# A nanobody against ribosomal protein uL18, change by change

The starting design is a 115-residue nanobody that sits across a helix of bacterial large ribosomal subunit protein uL18 and the stretch of chain leading into it. All structures and binding outcomes here come from computation, not experiment.

Target: MKVLLRSKRSRAKTKGSASRPRLSVFRSNRFVYTQIIDDEKGVTLVSANEKELKLEGKAVEKAKELGLLIAKKAKAAKISAIVFDRGSYKYHGRVKQIAEGAREGGLKF

Starting binder: QLQLVESGGGLVQAGGSMRLSCAASRNIGDDYVGWHRQAPGKQRELVAKIYVSSIYYADSVKGRFTISRDNTKNTVYLQMNSLKVEDTAVYYCAALDVLSDKLYWGQGTQVTVSS

Numbering is sequential along each chain, with no antibody scheme. The target offers a hydrophobic patch of L53, L55, L68 and L69, bordered by charged residues including K54, E65 and K72. Binder Y32, Y51, V52 and V98 cover the leucines, while binder D101, K49 and D31 pair with those charges, respectively.

## CDR2 and the leucine patch

Round 1 tries V33S+Y51R+Y56N. Binder Y51 rests against target E65 and L68, binder Y56 grazes target E56 and E61, and binder V33 has no lasting contact. With these changes included, the binder is predicted to underperform the start. No reliable pose emerges, though arginine may be a poor substitute for a ring beside leucine.

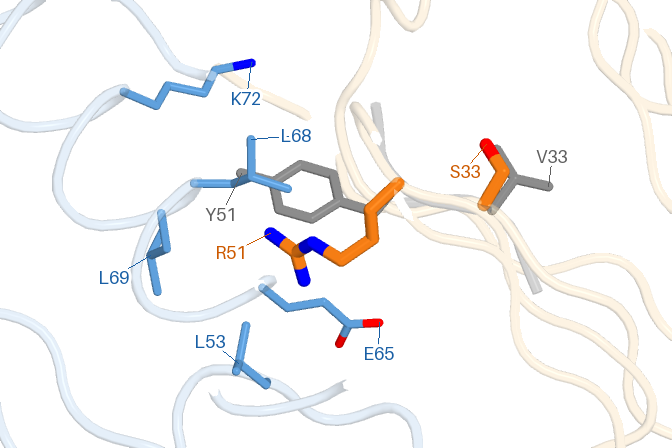
Y51R and V33S overlaid on the earlier pose, with old side chains gray, new ones orange, and target L53, E65, L68, L69 and K72 blue. Only one of the repeated predictions is pictured each time, with dashes for its possible hydrogen bonds; the discussion ignores those that don't recur across predictions.

Round 2 tries Y32R+V52I+Y56F. Binder Y32 covers target L53 and L55 and hydrogen-bonds to E65, binder V52 meets target L68, and binder Y56 is peripheral. The binder now engages the target less readily in the model. Its placement is uncertain, but a charge against the leucines could be the problem.

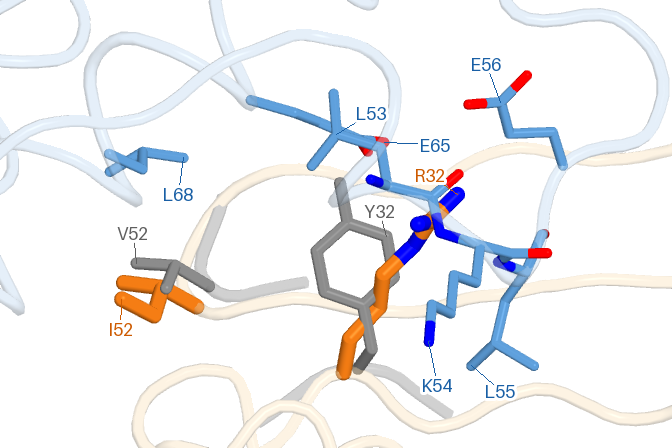
Y32R and V52I with target L53, L55, E65 and L68.

Round 3 tries Y51F, removing the hydroxyl from the ring beside target E65 and L68. Placed in the starting design, it shifts predicted binding very favorably, and this variant becomes the current lead. Binder F51 keeps those contacts and also reaches target L69 and K72. With these neighbors, the ring apparently settles better without its polar tip.

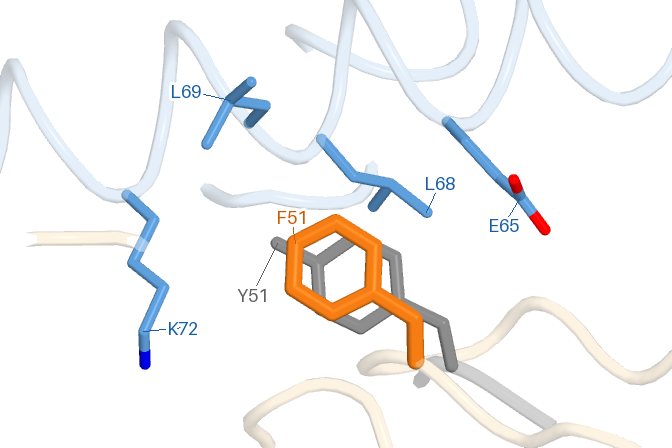
Y51F with target E65, L68, L69 and K72.

Round 4 tries K49Y. Binder K49 forms a salt bridge with target E65 and hydrogen-bonds to the target backbone at L55 and E56. Modeling suggests that the binder loses much of its affinity. It has no dependable pose, probably because tyrosine cannot replace an amine that satisfies both a carboxylate and backbone oxygens.

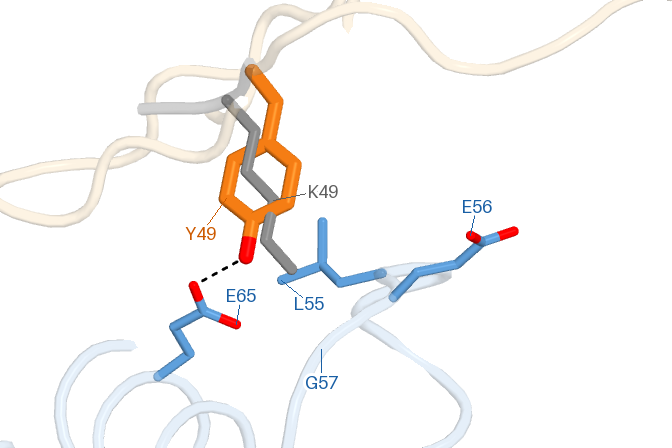
K49Y with target L55, E56, G57 and E65.

Round 5 tries F51K+V52F+D101W. Binder F51 and V52 share target L68, and binder D101 pairs with target K54. The predicted interaction suffers badly. No convincing pose results; losing the ring at 51 is a plausible cause, as is the added bulk elsewhere.

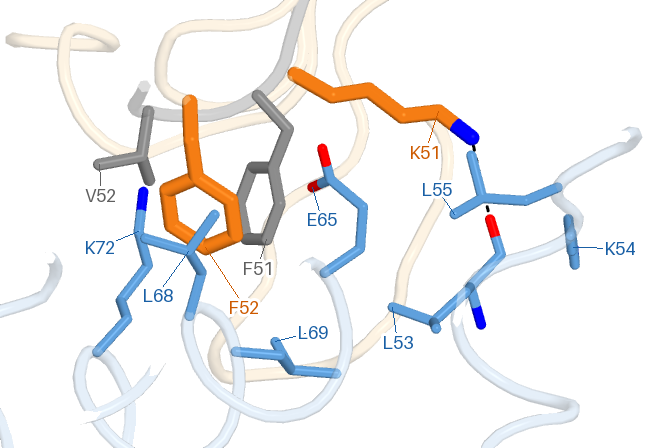
F51K and V52F with target L53, E65, L68, L69 and K72.

## CDR3 and the neighboring core

Round 6 tries Y56D+D101Q. In the current lead, binder Y56 lies against target E61, and binder D101 holds target K54 through both charge and backbone. Given these changes, the variant is expected to surpass the lead in binding, and both carry forward. Binder Q101 now rests on target E52 and hydrogen-bonds to its backbone. That may outweigh the unfavorable approach of binder D56 to target E65 and the lost salt bridge between binder D31 and target K72, but neither change is tested alone.

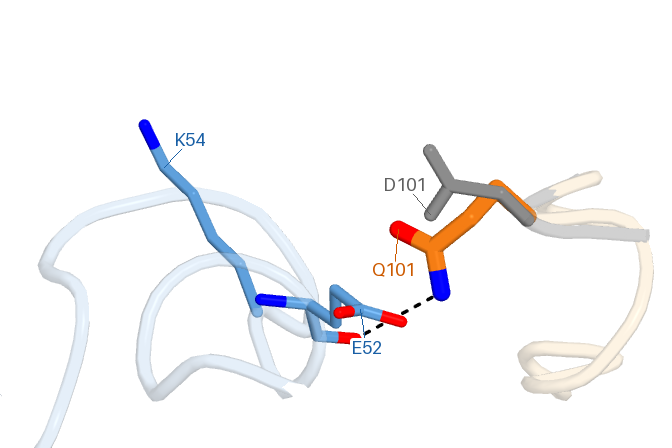
D101Q with target E52 and K54.

Round 7 tries L99Q+Q101N. Binder L99 leans on target K73, and binder Q101 reaches target E52. As long as this pair is included, the binder is predicted to trail the current lead by far. The pose is unresolved. Glutamine may suit the lysine's hydrocarbon stem less well, and asparagine may be too short for the backbone bond.

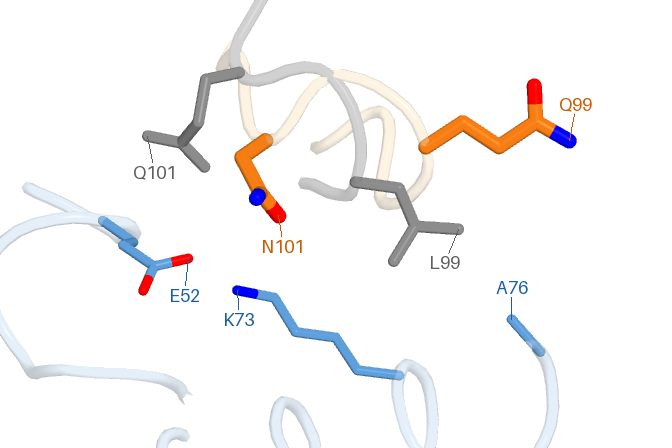
Q101N and L99Q with target E52, K73 and A76.

Round 8 tries V33M+F51M. Binder V33 just brushes target L55, while binder F51 spans target L53, E65, L68, L69 and K72. The modeled binder now binds far less readily. The pose moves, binder M51 keeps only target E65, binder M33 finds no stable partner, and binder K49 trades target E65 for E61. A flexible chain seems unable to cover the patch as a flat ring does.

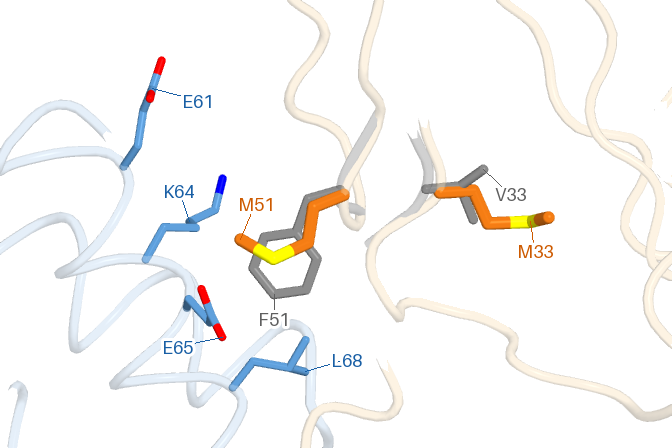
F51M and V33M with target E61, K64, E65 and L68, the old binder overlaid on the new pose.

Round 9 tries V33L+S54N+L96W. Binder S54 hydrogen-bonds to target E65, binder V33 brushes target L55, and binder L96 skims target E52 through L55. Placed in the current lead, these changes shift computed binding very unfavorably. Binder L33 and N54 behave like their predecessors, but binder W96 presses onto target E52, L53 and K54. Binder Q101 loses target E52 and binder Y32 loses target L53, so the tryptophan may be crowding out useful contacts.

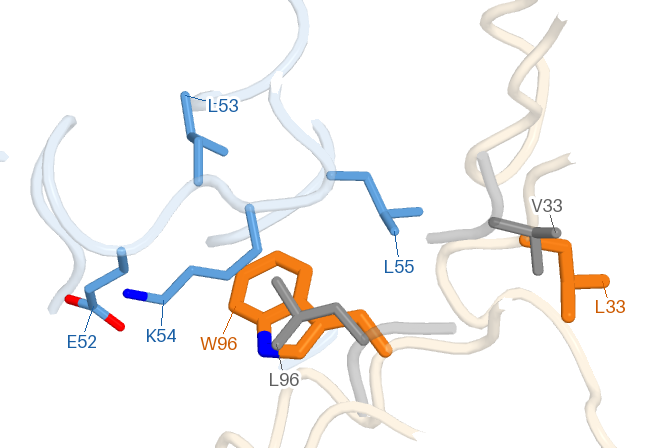
L96W and V33L with target E52, L53, K54 and L55.

## CDR1 and the charged rim

Round 10 tries D31S, at a binder residue that now only grazes target K72. Modeling suggests a large loss of affinity. No trustworthy pose remains, and so faint a contact does not explain the drop, although longer-range attraction to the lysine might contribute.

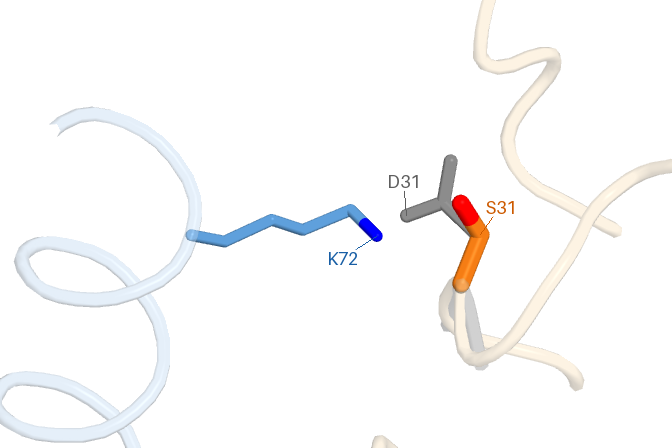
D31S overlaid on the earlier pose, with target K72.

Round 11 tries V33I+F51K+Q101N. Binder V33 lies near target L55, binder F51 covers the leucine patch, and binder Q101 holds target E52. The modeled interaction suffers severely, with no settled pose. F51K and Q101N have each appeared in an earlier poor combination, which casts suspicion on them without isolating either.

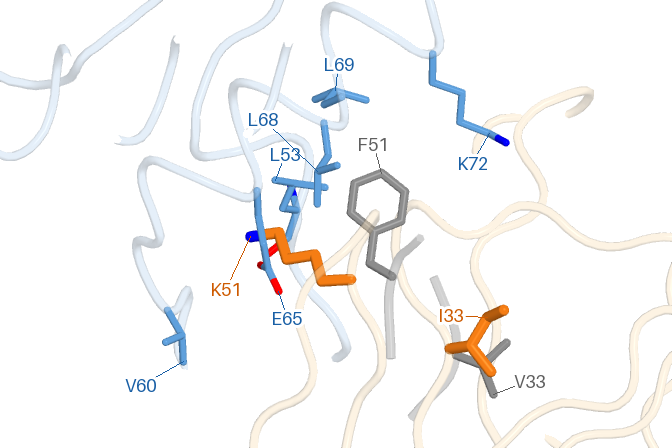
F51K and V33I overlaid on the earlier pose, with target L53, E65, L68, L69 and K72.

Round 12 tries D30L+Y32H. In the current lead, binder D30 forms a salt bridge with target K72, and binder Y32 covers target L53 and L55. Given this pair, the variant is expected to fall far short of the lead. Its position is unclear, but it gives up a charge pair and puts a more polar ring by the leucines, and either could hurt.

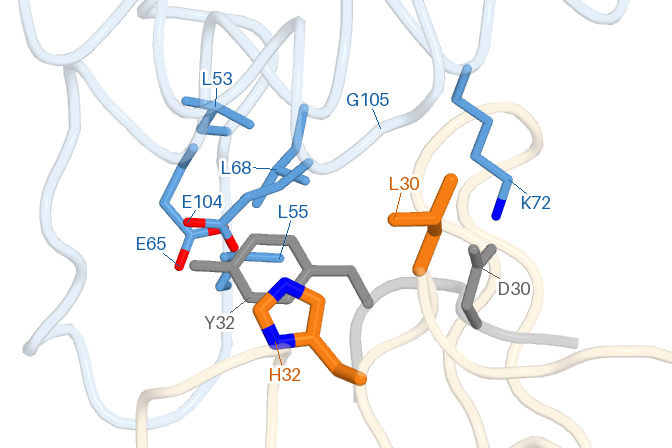
Y32H and D30L with target L53, L55, E65 and K72.

Round 13 tries V33Y+Q101Y. Binder V33 hardly reaches target L55, while binder Q101 bonds to the backbone of target E52. With both tyrosines included, the binder is predicted to underperform the current lead. Binder Y101 keeps the hold on target E52, and binder Y33 makes no lasting contact. The cost may be indirect, since binder Y32 loses target L53 and binder F51 loses target E65.

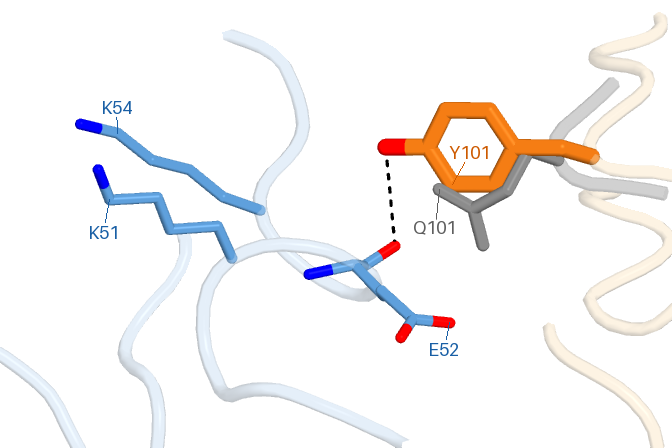
Q101Y with target K51, E52 and K54.

## Where the CDRs meet over the helix

Round 14 tries Y32I+F51Y+V52G. Binder Y32 covers target L53 and L55, binder F51 spans the patch, and binder V52 touches target L68. The binder is now predicted to bind more readily, and it becomes the current lead. Binder I32 keeps both leucines, binder G52 makes only glancing contact, and binder Y51 hydrogen-bonds to the backbone of target L69. In the binder framework, H36 gains a bond to the backbone of target E56, and L46 meets target A59. Tyrosine lost to phenylalanine in round 3, so smaller neighbors may let it sit differently, though no single change can take the credit.

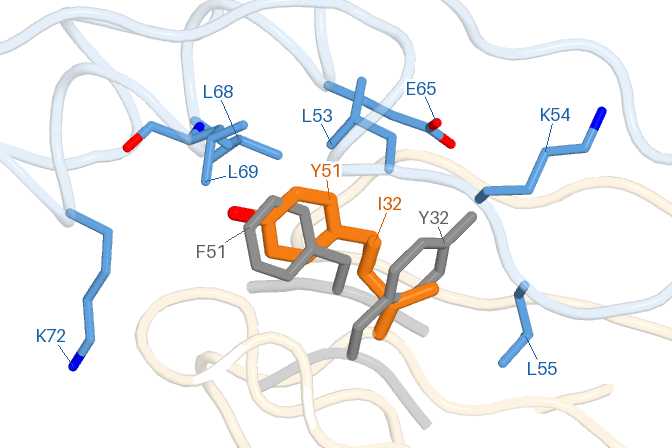
F51Y and Y32I with target L53, L55, E65, L68 and L69.

Round 15 tries Y51N, replacing the ring that lies on target L53, E65 and L68 and bonds to L69. Placed in the current lead, it shifts predicted binding sharply for the worse. Binder N51 hydrogen-bonds to target E65 and K72 but leaves the leucines. Polar bonds apparently cannot repay the lost hydrophobic burial.

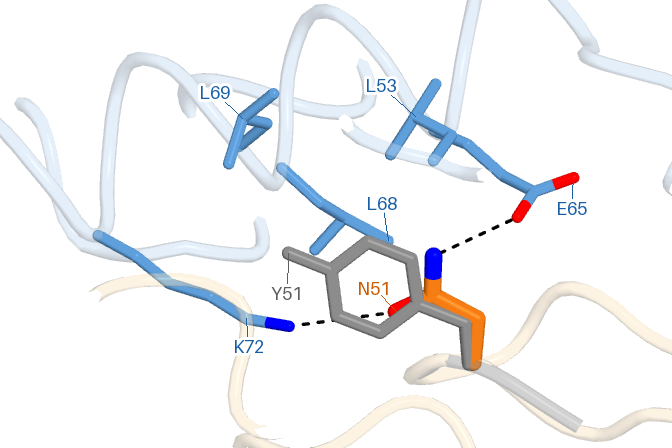
Y51N with target L53, E65, L68, L69 and K72.

Round 16 tries I32F+D56Y+K102D. Binder I32 sits on target L53 and L55, binder D56 touches target K62, and binder K102 has no consistent partner. Modeling suggests a steep drop in affinity. Binder F32 adds target E65 and binder Y56 meets target G57 and E61, but binder Y51 loses its bond to target L69, and binder R44 its salt bridge to target E56. A ring at 32 may disturb the tyrosine's fit, although the other changes could also matter.

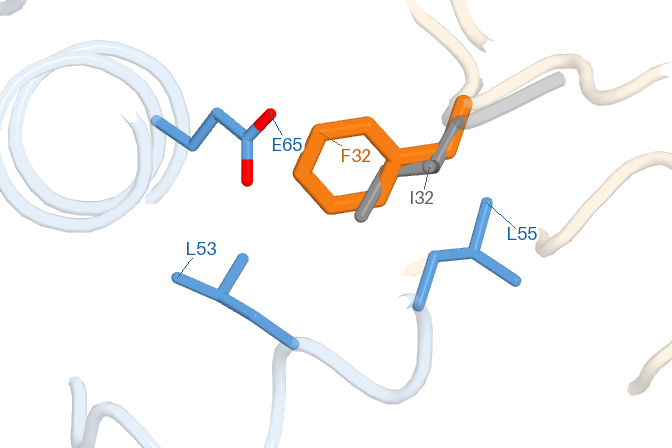
I32F with target L53, L55 and E65.

Round 17 tries G52F+L96E+L99D. Binder G52 skims target L68 and E104, binder L96 skims target E52 through L55, and binder L99 lies along target K72 and K73. The computed interaction suffers heavily. With no reliable pose to inspect, crowding at 52 and the exchange of leucines for acids are both possible causes.

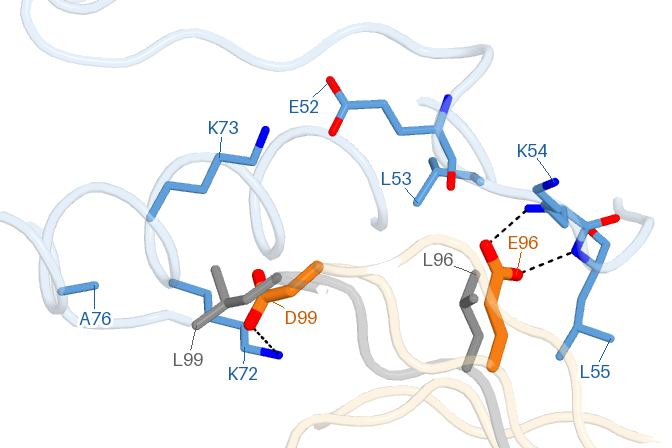
L96E and L99D with target E52, K54, K72 and K73.

## The whole interface

The best design overall comes from round 14 and is predicted to bind far better than the start. It carries Y32I+V52G+Y56D+D101Q, with position 51 back at tyrosine.

Final binder: QLQLVESGGGLVQAGGSMRLSCAASRNIGDDIVGWHRQAPGKQRELVAKIYGSSIDYADSVKGRFTISRDNTKNTVYLQMNSLKVEDTAVYYCAALDVLSQKLYWGQGTQVTVSS

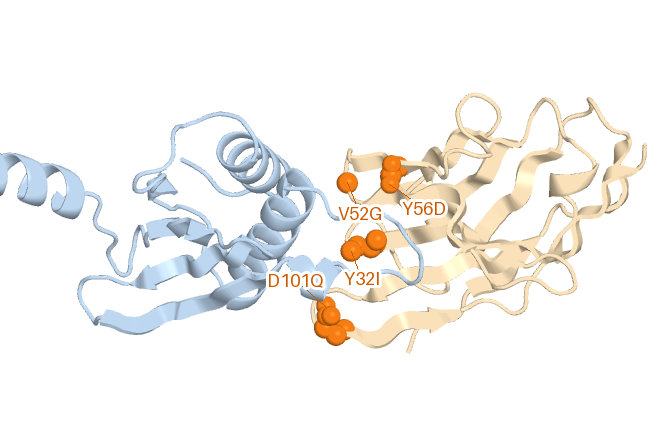
The final complex, with the target pale blue, the binder pale orange, and side chains that differ from the start as orange spheres.

The predictions favor an aromatic ring at binder position 51 over the target's leucine patch: phenylalanine beside Y32 and V52, or tyrosine beside the smaller I32 and G52. Hydrophobic side chains at binder 32, 98 and 99 extend the cover across target L53, L55 and L69 and the stems of K72 and K73.

Around that core, they favor lysine at binder 49 facing target E65, and aspartates at binder 30 and 31 near target K72, with single-change evidence for 49 and 31. The best design also uses binder Q101 to reach the backbone of target E52, and binder S53 and S54 to hydrogen-bond to target E104 and E65.

They disfavor non-aromatic side chains at binder 51, and combinations that put polar residues at 99, arginine or histidine at 32, or extra bulk at 33, 52 or 96. A new contact appears to be worth little if it dislodges the central ring or the polar contacts around it.